# Reading a nanobody interface, mutation by mutation

We start with a nanobody (VHH) modelled against a mostly helical patch of a putative transcriptional regulator from Paenibacillus.

Target sequence, possibly a single domain: MLIRSNLKKLIEPKGLSVRKVARDINYRLGSVQDMYNDQMERYPRELLTKLCVYLECNIGDLLVLDEEKTTEE

Starting design: DVQLQASGGGSVQAGGSLRLSCVASQNLDSFIAMGWYRQVPGSQRERVALIMDDVVINAGSVEGRFTISRDNAKNSIYLQMNNLKPEDSAVYYCRADLRSYYWGQGTQVTVSS

Predicted structure:
């Protein structure tokens, strides 16, 4: 099981780009991009806090624990 | 403990303007974010504007008519509300986010046609 970022699924339906999100929360573009691509190994508290406040979501909406495998997709 | 005091509500005819104020009990730079929310009876509070650090974000539903601003010297944020519509009638709350979140008391805005 691996913790995964759900940022892409949260911002795409709202029509928000990574660049706009990074600008709106005043955070480094590269870090927001890494969260969007689910490529971040260590999650800064400030980034998680700003994203949850900005998106009006709970931490469990932003970071999810995947069940191992099942699969192939 | 953080205290927020909102004011500036009232009655206005459609097309009119109001300016809401929210005074914080401490320096605004200590907050992660501050914002304005509104609520009509039976609905959840809706965010209409947010300031995160120094970045201003306005809700799309009120974009162009409402402007949030801050004055650090007065520990205050404001909501300038222009071209008001009856649909804007609600109780307006300010909110601050720090280690916890804090709400001001509501201020009623009533827009009549």
């Amino acid at each position: 099981m691996l913790i995964r970022s759900n940022l892409k699924k949260l911002i795409e339906p709202k029509g928000l780009s990574v660049r706009k999100v990074a600008r709106d929360i005043n955070y480094r573009l590269g870090s927001v991009q890494d969260m969007y691509n689910d490529q971040m190994e260590r999650y800064p508290r400030e980034l998680l806090t700003k994203l949850c406040v900005y998106l009006e979501c709970n931490i469990g909406d932003l970071l999810v624990l995947d069940e191992e495998k099942t699969t192939e997709e | 403990d953080v205290q927020l005091q909102a004011s500036g509500g009232g009655s206005v005819q459609a097309g009119g303007s109001l300016r809401l104020s929210c005074v914080a009990s401490q320096n605004l730079d200590s907050f992660i974010a501050m914002g304005w929310y509104r609520q009509v009876p039976g609905s959840q509070r809706e965010r209409v504007a947010l300031i995160m650090d120094d970045v201003v974000i306005n809700a799309g539903s009120v974009e162009g008519r409402f402007t949030i601003s801050r004055d650090n010297a007065k520990n205050s944020i404001y909501l300038q509300m222009n071209n008001l519509k009856p649909e804007d009638s609600a109780v307006y709350y300010c909110r601050a986010d720090l280690r916890s979140y804090y709400w001001g008391q509501g201020t009623q805005v009533t827009v009549s046609s």

Numbering runs sequentially along each chain, and target residues are always identified as such. The binder's CDR2 loop supplies most of the interface. M52 lies against target I25, K50, V53 and Y54, while L50 and I57 also meet target Y54, and V55 and I57 rest on target D24. D53 makes a hydrogen bond to target N26 and a salt bridge to target K50, but sits near the like charge of target E46. In CDR1, I32 touches target T49. From the framework, R47 hydrogen-bonds to the backbone of target V53 and Y54 and pairs with the charge of target E56.

However plausible they look, all the structures and binding effects here are computed, not measured.

## Step 1: L50W, D53H, I57N

Is the L50W, D53H, I57N variant predicted to bind less well than the starting design?

Prediction: Yes, far less well, and no reliable pose emerges. Tryptophan may crowd target Y54, histidine gives up the negative charge that pairs with target K50, and asparagine changes the surface facing target D24 and Y54. Any of these could contribute.

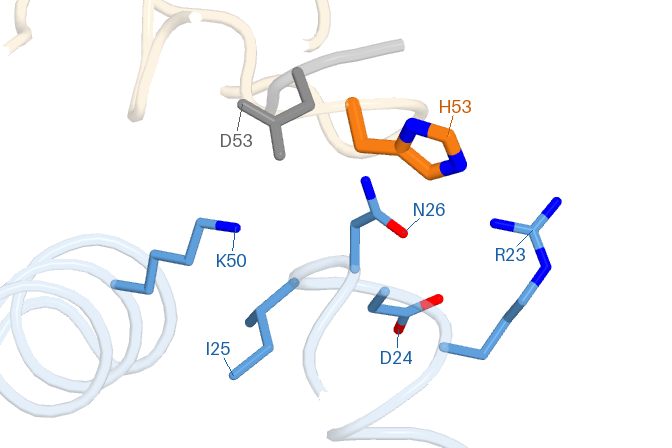
D53H beside target N26 and K50, with the old side chain in gray, the new one in orange and target residues in blue. These views use one predicted model apiece and draw its polar contacts as dashes; the discussion ignores those that don't recur across predictions.

## Step 2: I32V, L50G

Would we expect better or worse binding after I32V and L50G?

Prediction: Much worse, apparently. The binder cannot be placed with confidence. Valine shortens the side chain facing target T49, and glycine removes one from target Y54, so lost packing is a reasonable suspect.

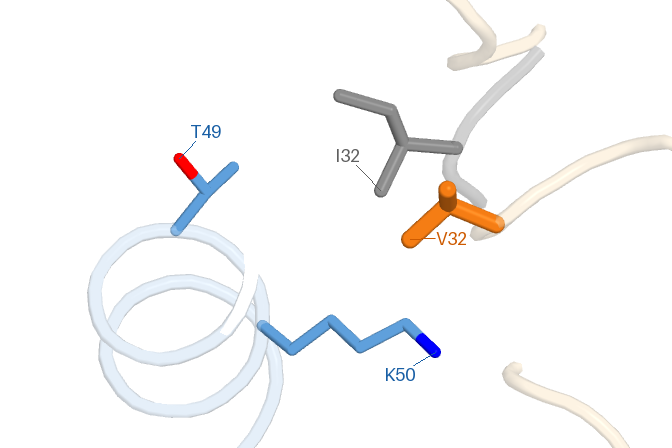
I32V beside target T49 and K50.

## Step 3: A33G, M52L, V55T

Any predicted binding penalty from A33G, M52L and V55T?

Prediction: None to speak of, and no bonus either. L52 reaches the same target residues as methionine, and T55, shaped much like valine, stays on target D24. G33 gives up only a faint touch on target V53, while D53 adds packing against target K50. We keep the starting design.

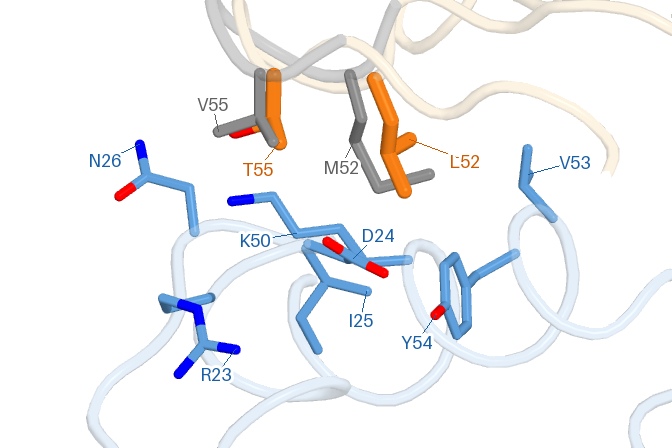
M52L and V55T with target D24, I25, K50, V53 and Y54.

## Step 4: M52I, D97F

Is the computed effect of M52I and D97F on affinity positive, negative, or null?

Prediction: Positive. In CDR3, D97 only grazes target V53, whereas F97 rests against it, and a nonpolar ring plausibly suits valine better than a carboxylate does. I52 lets go of target V53 but keeps target I25, K50 and Y54. We cannot divide the credit, and both mutations carry forward into the best design so far.

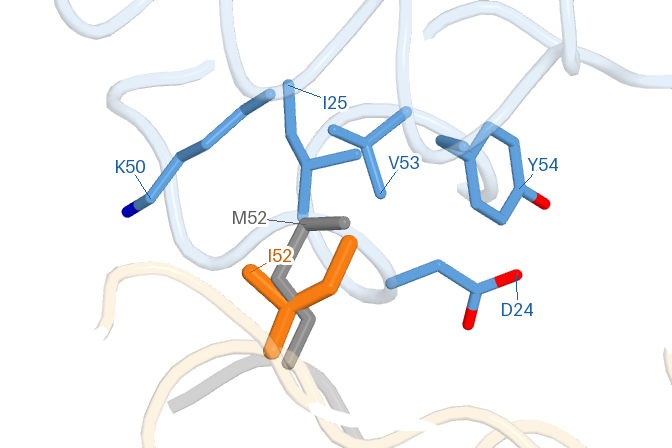
M52I among target I25, K50, V53 and Y54.

## Step 5: I32D, I52D

Is the I32D, I52D variant expected to bind less well than the best design so far?

Prediction: Yes, by a wide margin, with no trustworthy pose. Both isoleucines now touch target K50, so acids might seem attractive. But lysine also has a long hydrocarbon stem, and I52 lies against target I25 and Y54 too. Burying charge there probably costs more than a salt bridge could repay.

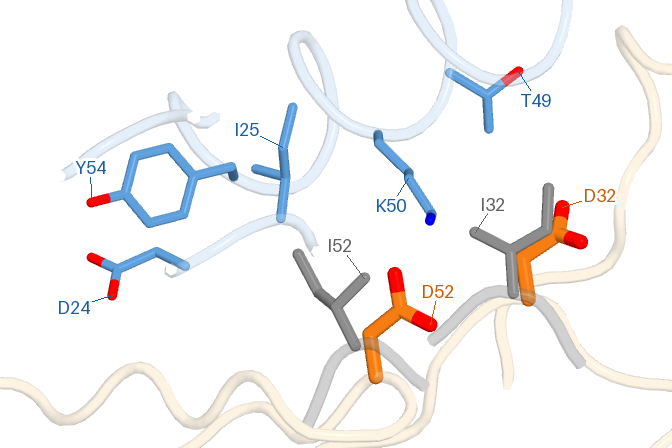
I52D and I32D laid onto the earlier design's pose, near target I25, T49, K50 and Y54.

## Step 6: I32T, I57Q, F97I

Would modelled binding be better or worse after I32T, I57Q and F97I?

Prediction: Far worse. Polar groups replace the hydrocarbon facing target T49 and K50 on one side and target D24 and Y54 on the other, and the ring on target V53 disappears. Without a dependable pose, we cannot say which matters most.

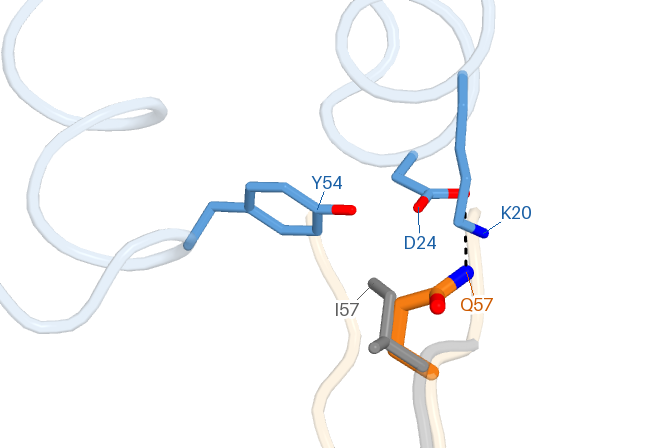
I57Q near target K20, D24 and Y54.

## Step 7: I52F, I57M

Any computed penalty from I52F and I57M?

Prediction: Yes, a penalty. F52 keeps isoleucine's partners and adds target V53, while M57 still meets target D24 and Y54. The contacts do not explain the loss, though the larger ring may fit less comfortably.

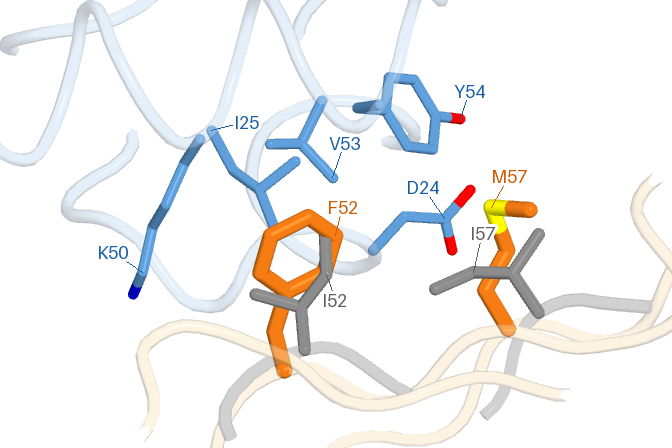
I52F and I57M with target D24, I25, K50, V53 and Y54.

## Step 8: I32T, V55Y

Do I32T and V55Y have a positive, negative, or null effect on predicted affinity?

Prediction: Negative. T32 retains target T49 but loses target K50. Y55 leaves target D24 to lie against target N26 and hydrogen-bond to it. The new bond apparently fails to make up for the packing given away.

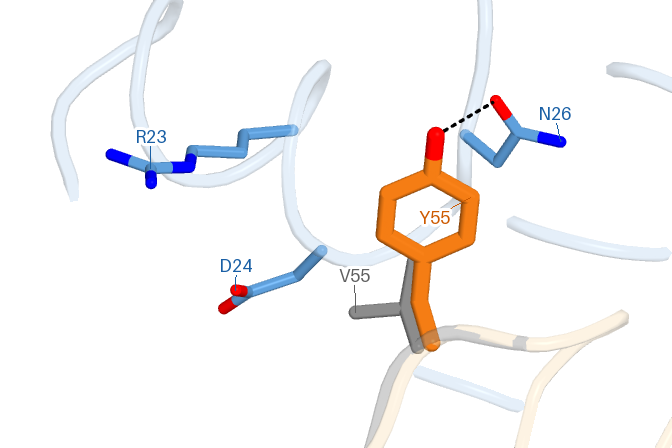
V55Y beside target R23, D24 and N26.

## Step 9: I32V, I52L, D53G

Is the I32V, I52L, D53G variant predicted to bind less well than the best design so far?

Prediction: No, about as well. V32 only brushes target T49, L52 trades target Y54 for target V53, and G53 loses the bonds to target N26 and K50. Removing the aspartate also removes a like charge near target E46, which may offset those losses. None of these mutations is kept.

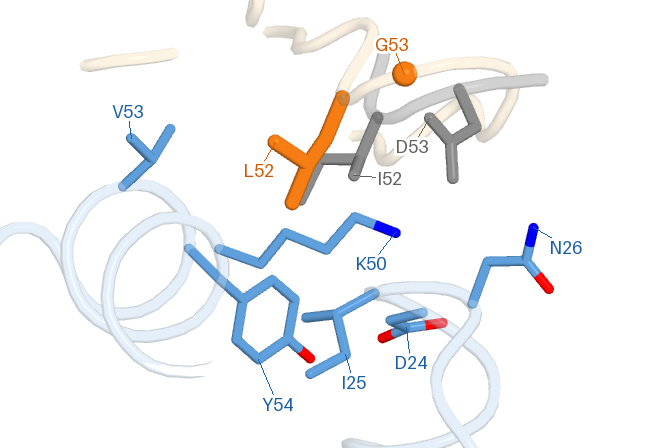
I52L and D53G with target I25, N26, K50, V53 and Y54.

## Step 10: V55T, F97I

Should we expect better or worse binding after V55T and F97I?

Prediction: Much worse. T55 still meets target D24 and I97 still meets target V53, so the contacts offer no explanation. Since V55T appears in the neutral step 3, suspicion falls on exchanging a broad ring for a smaller, branched side chain.

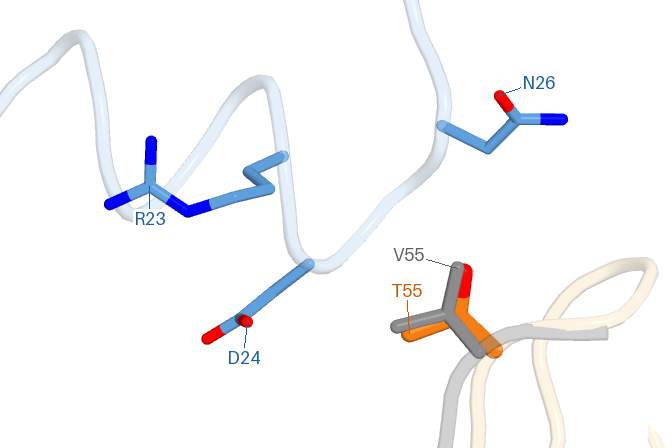
V55T beside target R23, D24 and N26.

## Step 11: D53G, F97Y

Any modelled binding penalty from D53G and F97Y?

Prediction: Yes, a large one. G53 forfeits the bonds to target N26 and K50, and Y97 sits on target T49 instead of target V53. D53G is tolerated in different company in step 9, so the added hydroxyl may be the trouble, perhaps by displacing the ring.

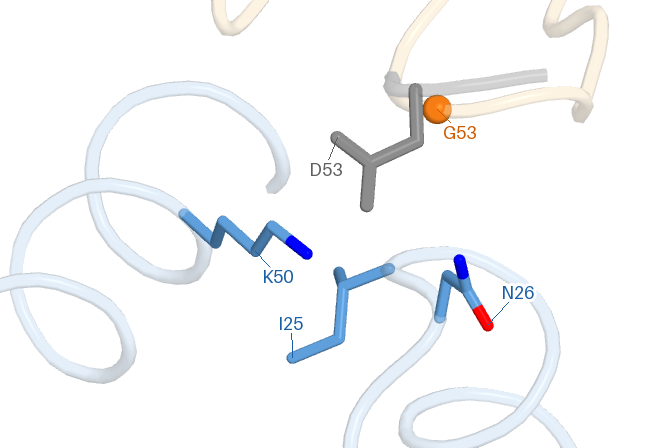
D53G beside target I25, N26 and K50.

## Step 12: L28I, D53G, F97D

Is the expected effect of L28I, D53G and F97D on affinity positive, negative, or null?

Prediction: Strongly negative, and the binder's placement becomes uncertain. L28 has no lasting target contact to lose. The starting design holds a pose with D97, so the damage may come from losing the ring on target V53 together with D53's polar bonds.

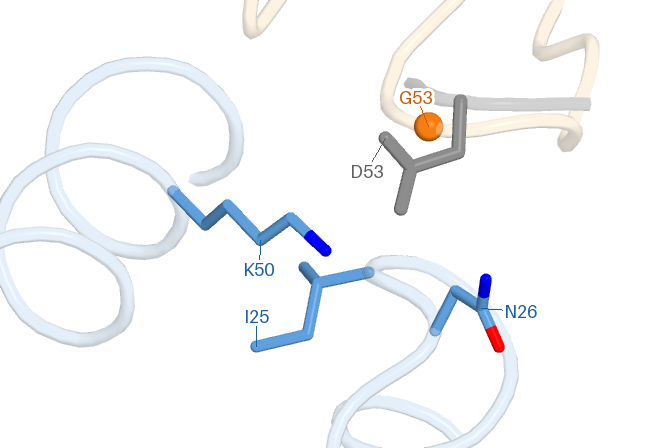
D53G with target I25, N26 and K50 nearby.

## Step 13: I52L, V55S

Is the I52L, V55S variant computed to bind less well than the best design so far?

Prediction: No, roughly as well. L52 adds target V53, and S55 hydrogen-bonds to the backbone of target R23 and D24. Elsewhere, D53 gains packing with target K50, and F97 takes over from I32 on target T49. The new contacts bring no clear advantage, so neither mutation is adopted here.

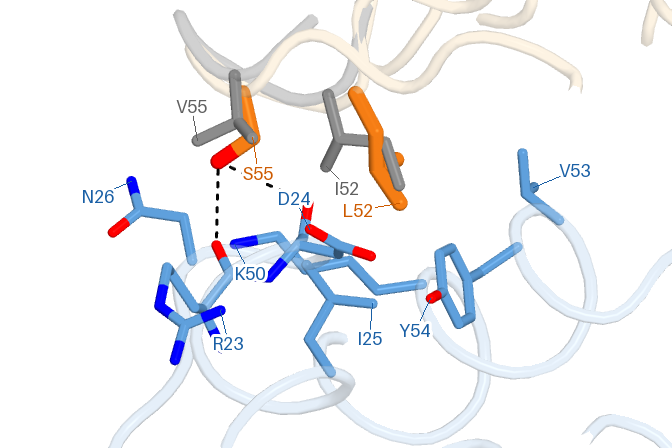
I52L and V55S with target R23, D24, I25, K50, V53 and Y54.

## Step 14: I52Y, V55R, I57W

Would predicted binding be better or worse after I52Y, V55R and I57W?

Prediction: Far worse, with no credible pose. Bulky side chains replace compact ones along target D24, I25 and Y54. Arginine could in principle pair with target D24, but crowding probably outweighs any such attraction.

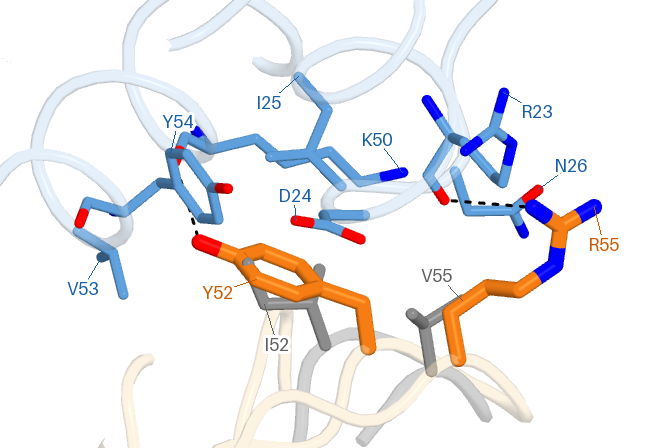
I52Y and V55R with target R23, D24, I25, K50 and Y54.

## Step 15: I52Q, F97L

Any expected binding penalty from I52Q and F97L?

Prediction: Yes, a penalty. Q52 hydrogen-bonds to the backbone of target K50 and touches target V53, but abandons target I25 and Y54. L97 merely skims target T49 and V53. Thinner nonpolar packing at both positions is a likely cause.

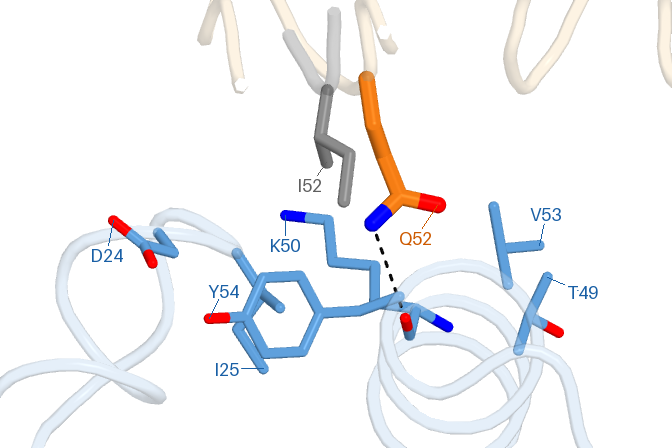
I52Q among target I25, K50, V53 and Y54.

## Step 16: V56T, I57S, S100G

Is the modelled effect of V56T, I57S and S100G on affinity positive, negative, or null?

Prediction: Positive. T56 comes into light contact with target R23 and D24, S57 keeps target D24 but releases target Y54, and position 100 remains without a persistent contact. R47 now leans on target Y54 as I52 leaves it, and L50 loses a contact with target V53. Small hydroxyl side chains may suit this charged edge, though the contacts do not settle the cause. All three mutations carry forward.

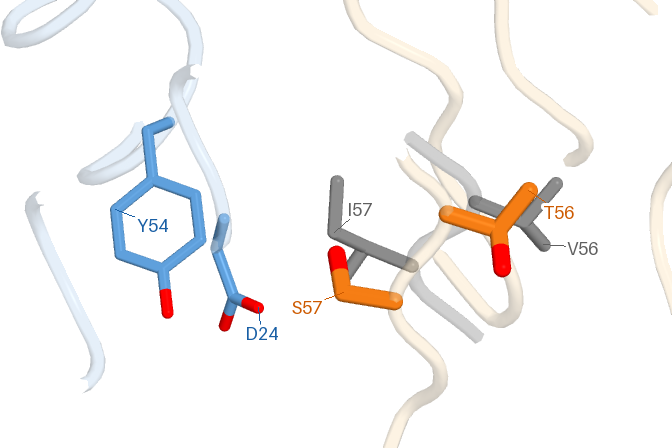
I57S and V56T with target D24 and Y54.

## Step 17: I52L, D53E

Is the I52L, D53E variant predicted to bind less well than the best design so far?

Prediction: Yes, less well. L52 adds target V53 and Y54, and Y37 and R47 gain polar interactions with target E56. E53 keeps the salt bridge to target K50, but loses target N26 while staying near target E46. Leucine at 52 appears in several neutral variants, so the longer acid is the likelier culprit.

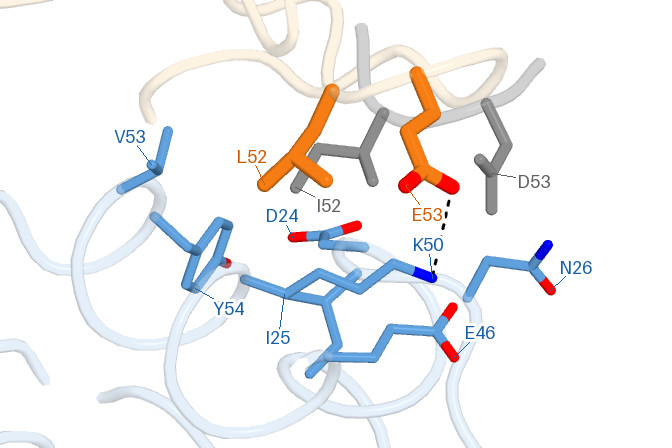
I52L and D53E with target I25, N26, E46, K50 and Y54.

## Step 18: V55S, Y101S

Would computed binding be better or worse after V55S and Y101S?

Prediction: Better. V55 by now rests against target R23, D24 and N26. Serine keeps target D24 and hydrogen-bonds to the backbone of target R23. L50 regains target V53, and D53 is no longer close to target E46. Position 101 makes no lasting contact, yet V55S is part of the neutral step 13, so we cannot credit the hydrogen bond alone. Both mutations carry forward.

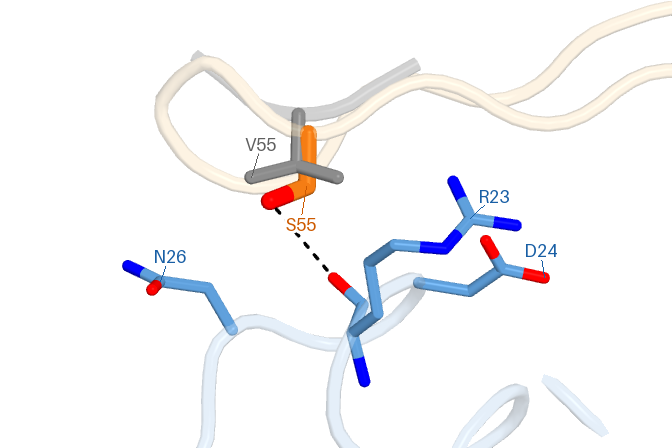
V55S beside target R23, D24 and N26.

## Step 19: I52T, F97R

Any predicted penalty from I52T and F97R?

Prediction: Yes, a heavy one, and the pose shifts. T52 loses hold of target I25 and K50, and R97 hydrogen-bonds to the backbone of target V53 in place of the ring's packing. I32 leaves target T49, and R47 loses some contacts with target V53 and Y54. New polar links to target E56 and N26 apparently cannot compensate.

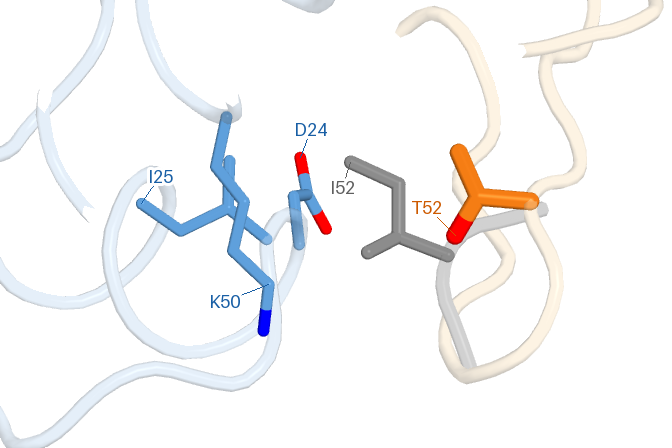
I52T beside target D24, I25 and K50.

## What does this target want from a binder?

The best design overall comes from step 18 and carries M52I, V55S, V56T, I57S, D97F, S100G and Y101S. It is predicted to bind far better than the starting design, with a confidently modelled interface.

Final design: DVQLQASGGGSVQAGGSLRLSCVASQNLDSFIAMGWYRQVPGSQRERVALIIDDSTSNAGSVEGRFTISRDNAKNSIYLQMNNLKPEDSAVYYCRAFLRGSYWGQGTQVTVSS

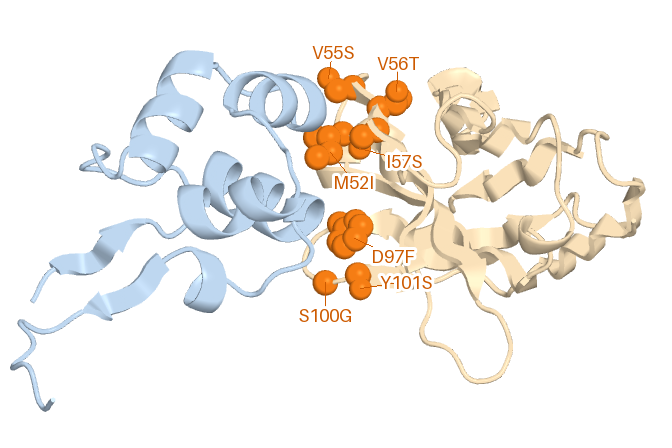
The whole final complex, with the target in pale blue, the binder in pale orange and side chains that differ from the start as orange spheres.

Every step changes several residues, so preferences at single positions remain inferences. The predictions favor a nonpolar center: I32 on target T49, L50 on target V53 and Y54, I52 on target I25 and K50, and F97 on target V53. Position 52 seems to want a medium-sized hydrophobic side chain, with leucine a fair substitute. Position 97 looks stricter, since every variant that replaces phenylalanine fares worse.

Around that center, the predictions favor small hydroxyl side chains at 55 to 57, facing target R23 and D24. D53 links target N26 and K50, although one variant does about as well without it. R47, never mutated, holds the backbone of target V53 and Y54.

The predictions discourage charged or polar residues at 32 and 52, bulky ones at 52, 55 and 57, and drastic size changes at 50. In these models, an extra hydrogen bond is a poor trade for a well-fitted nonpolar center.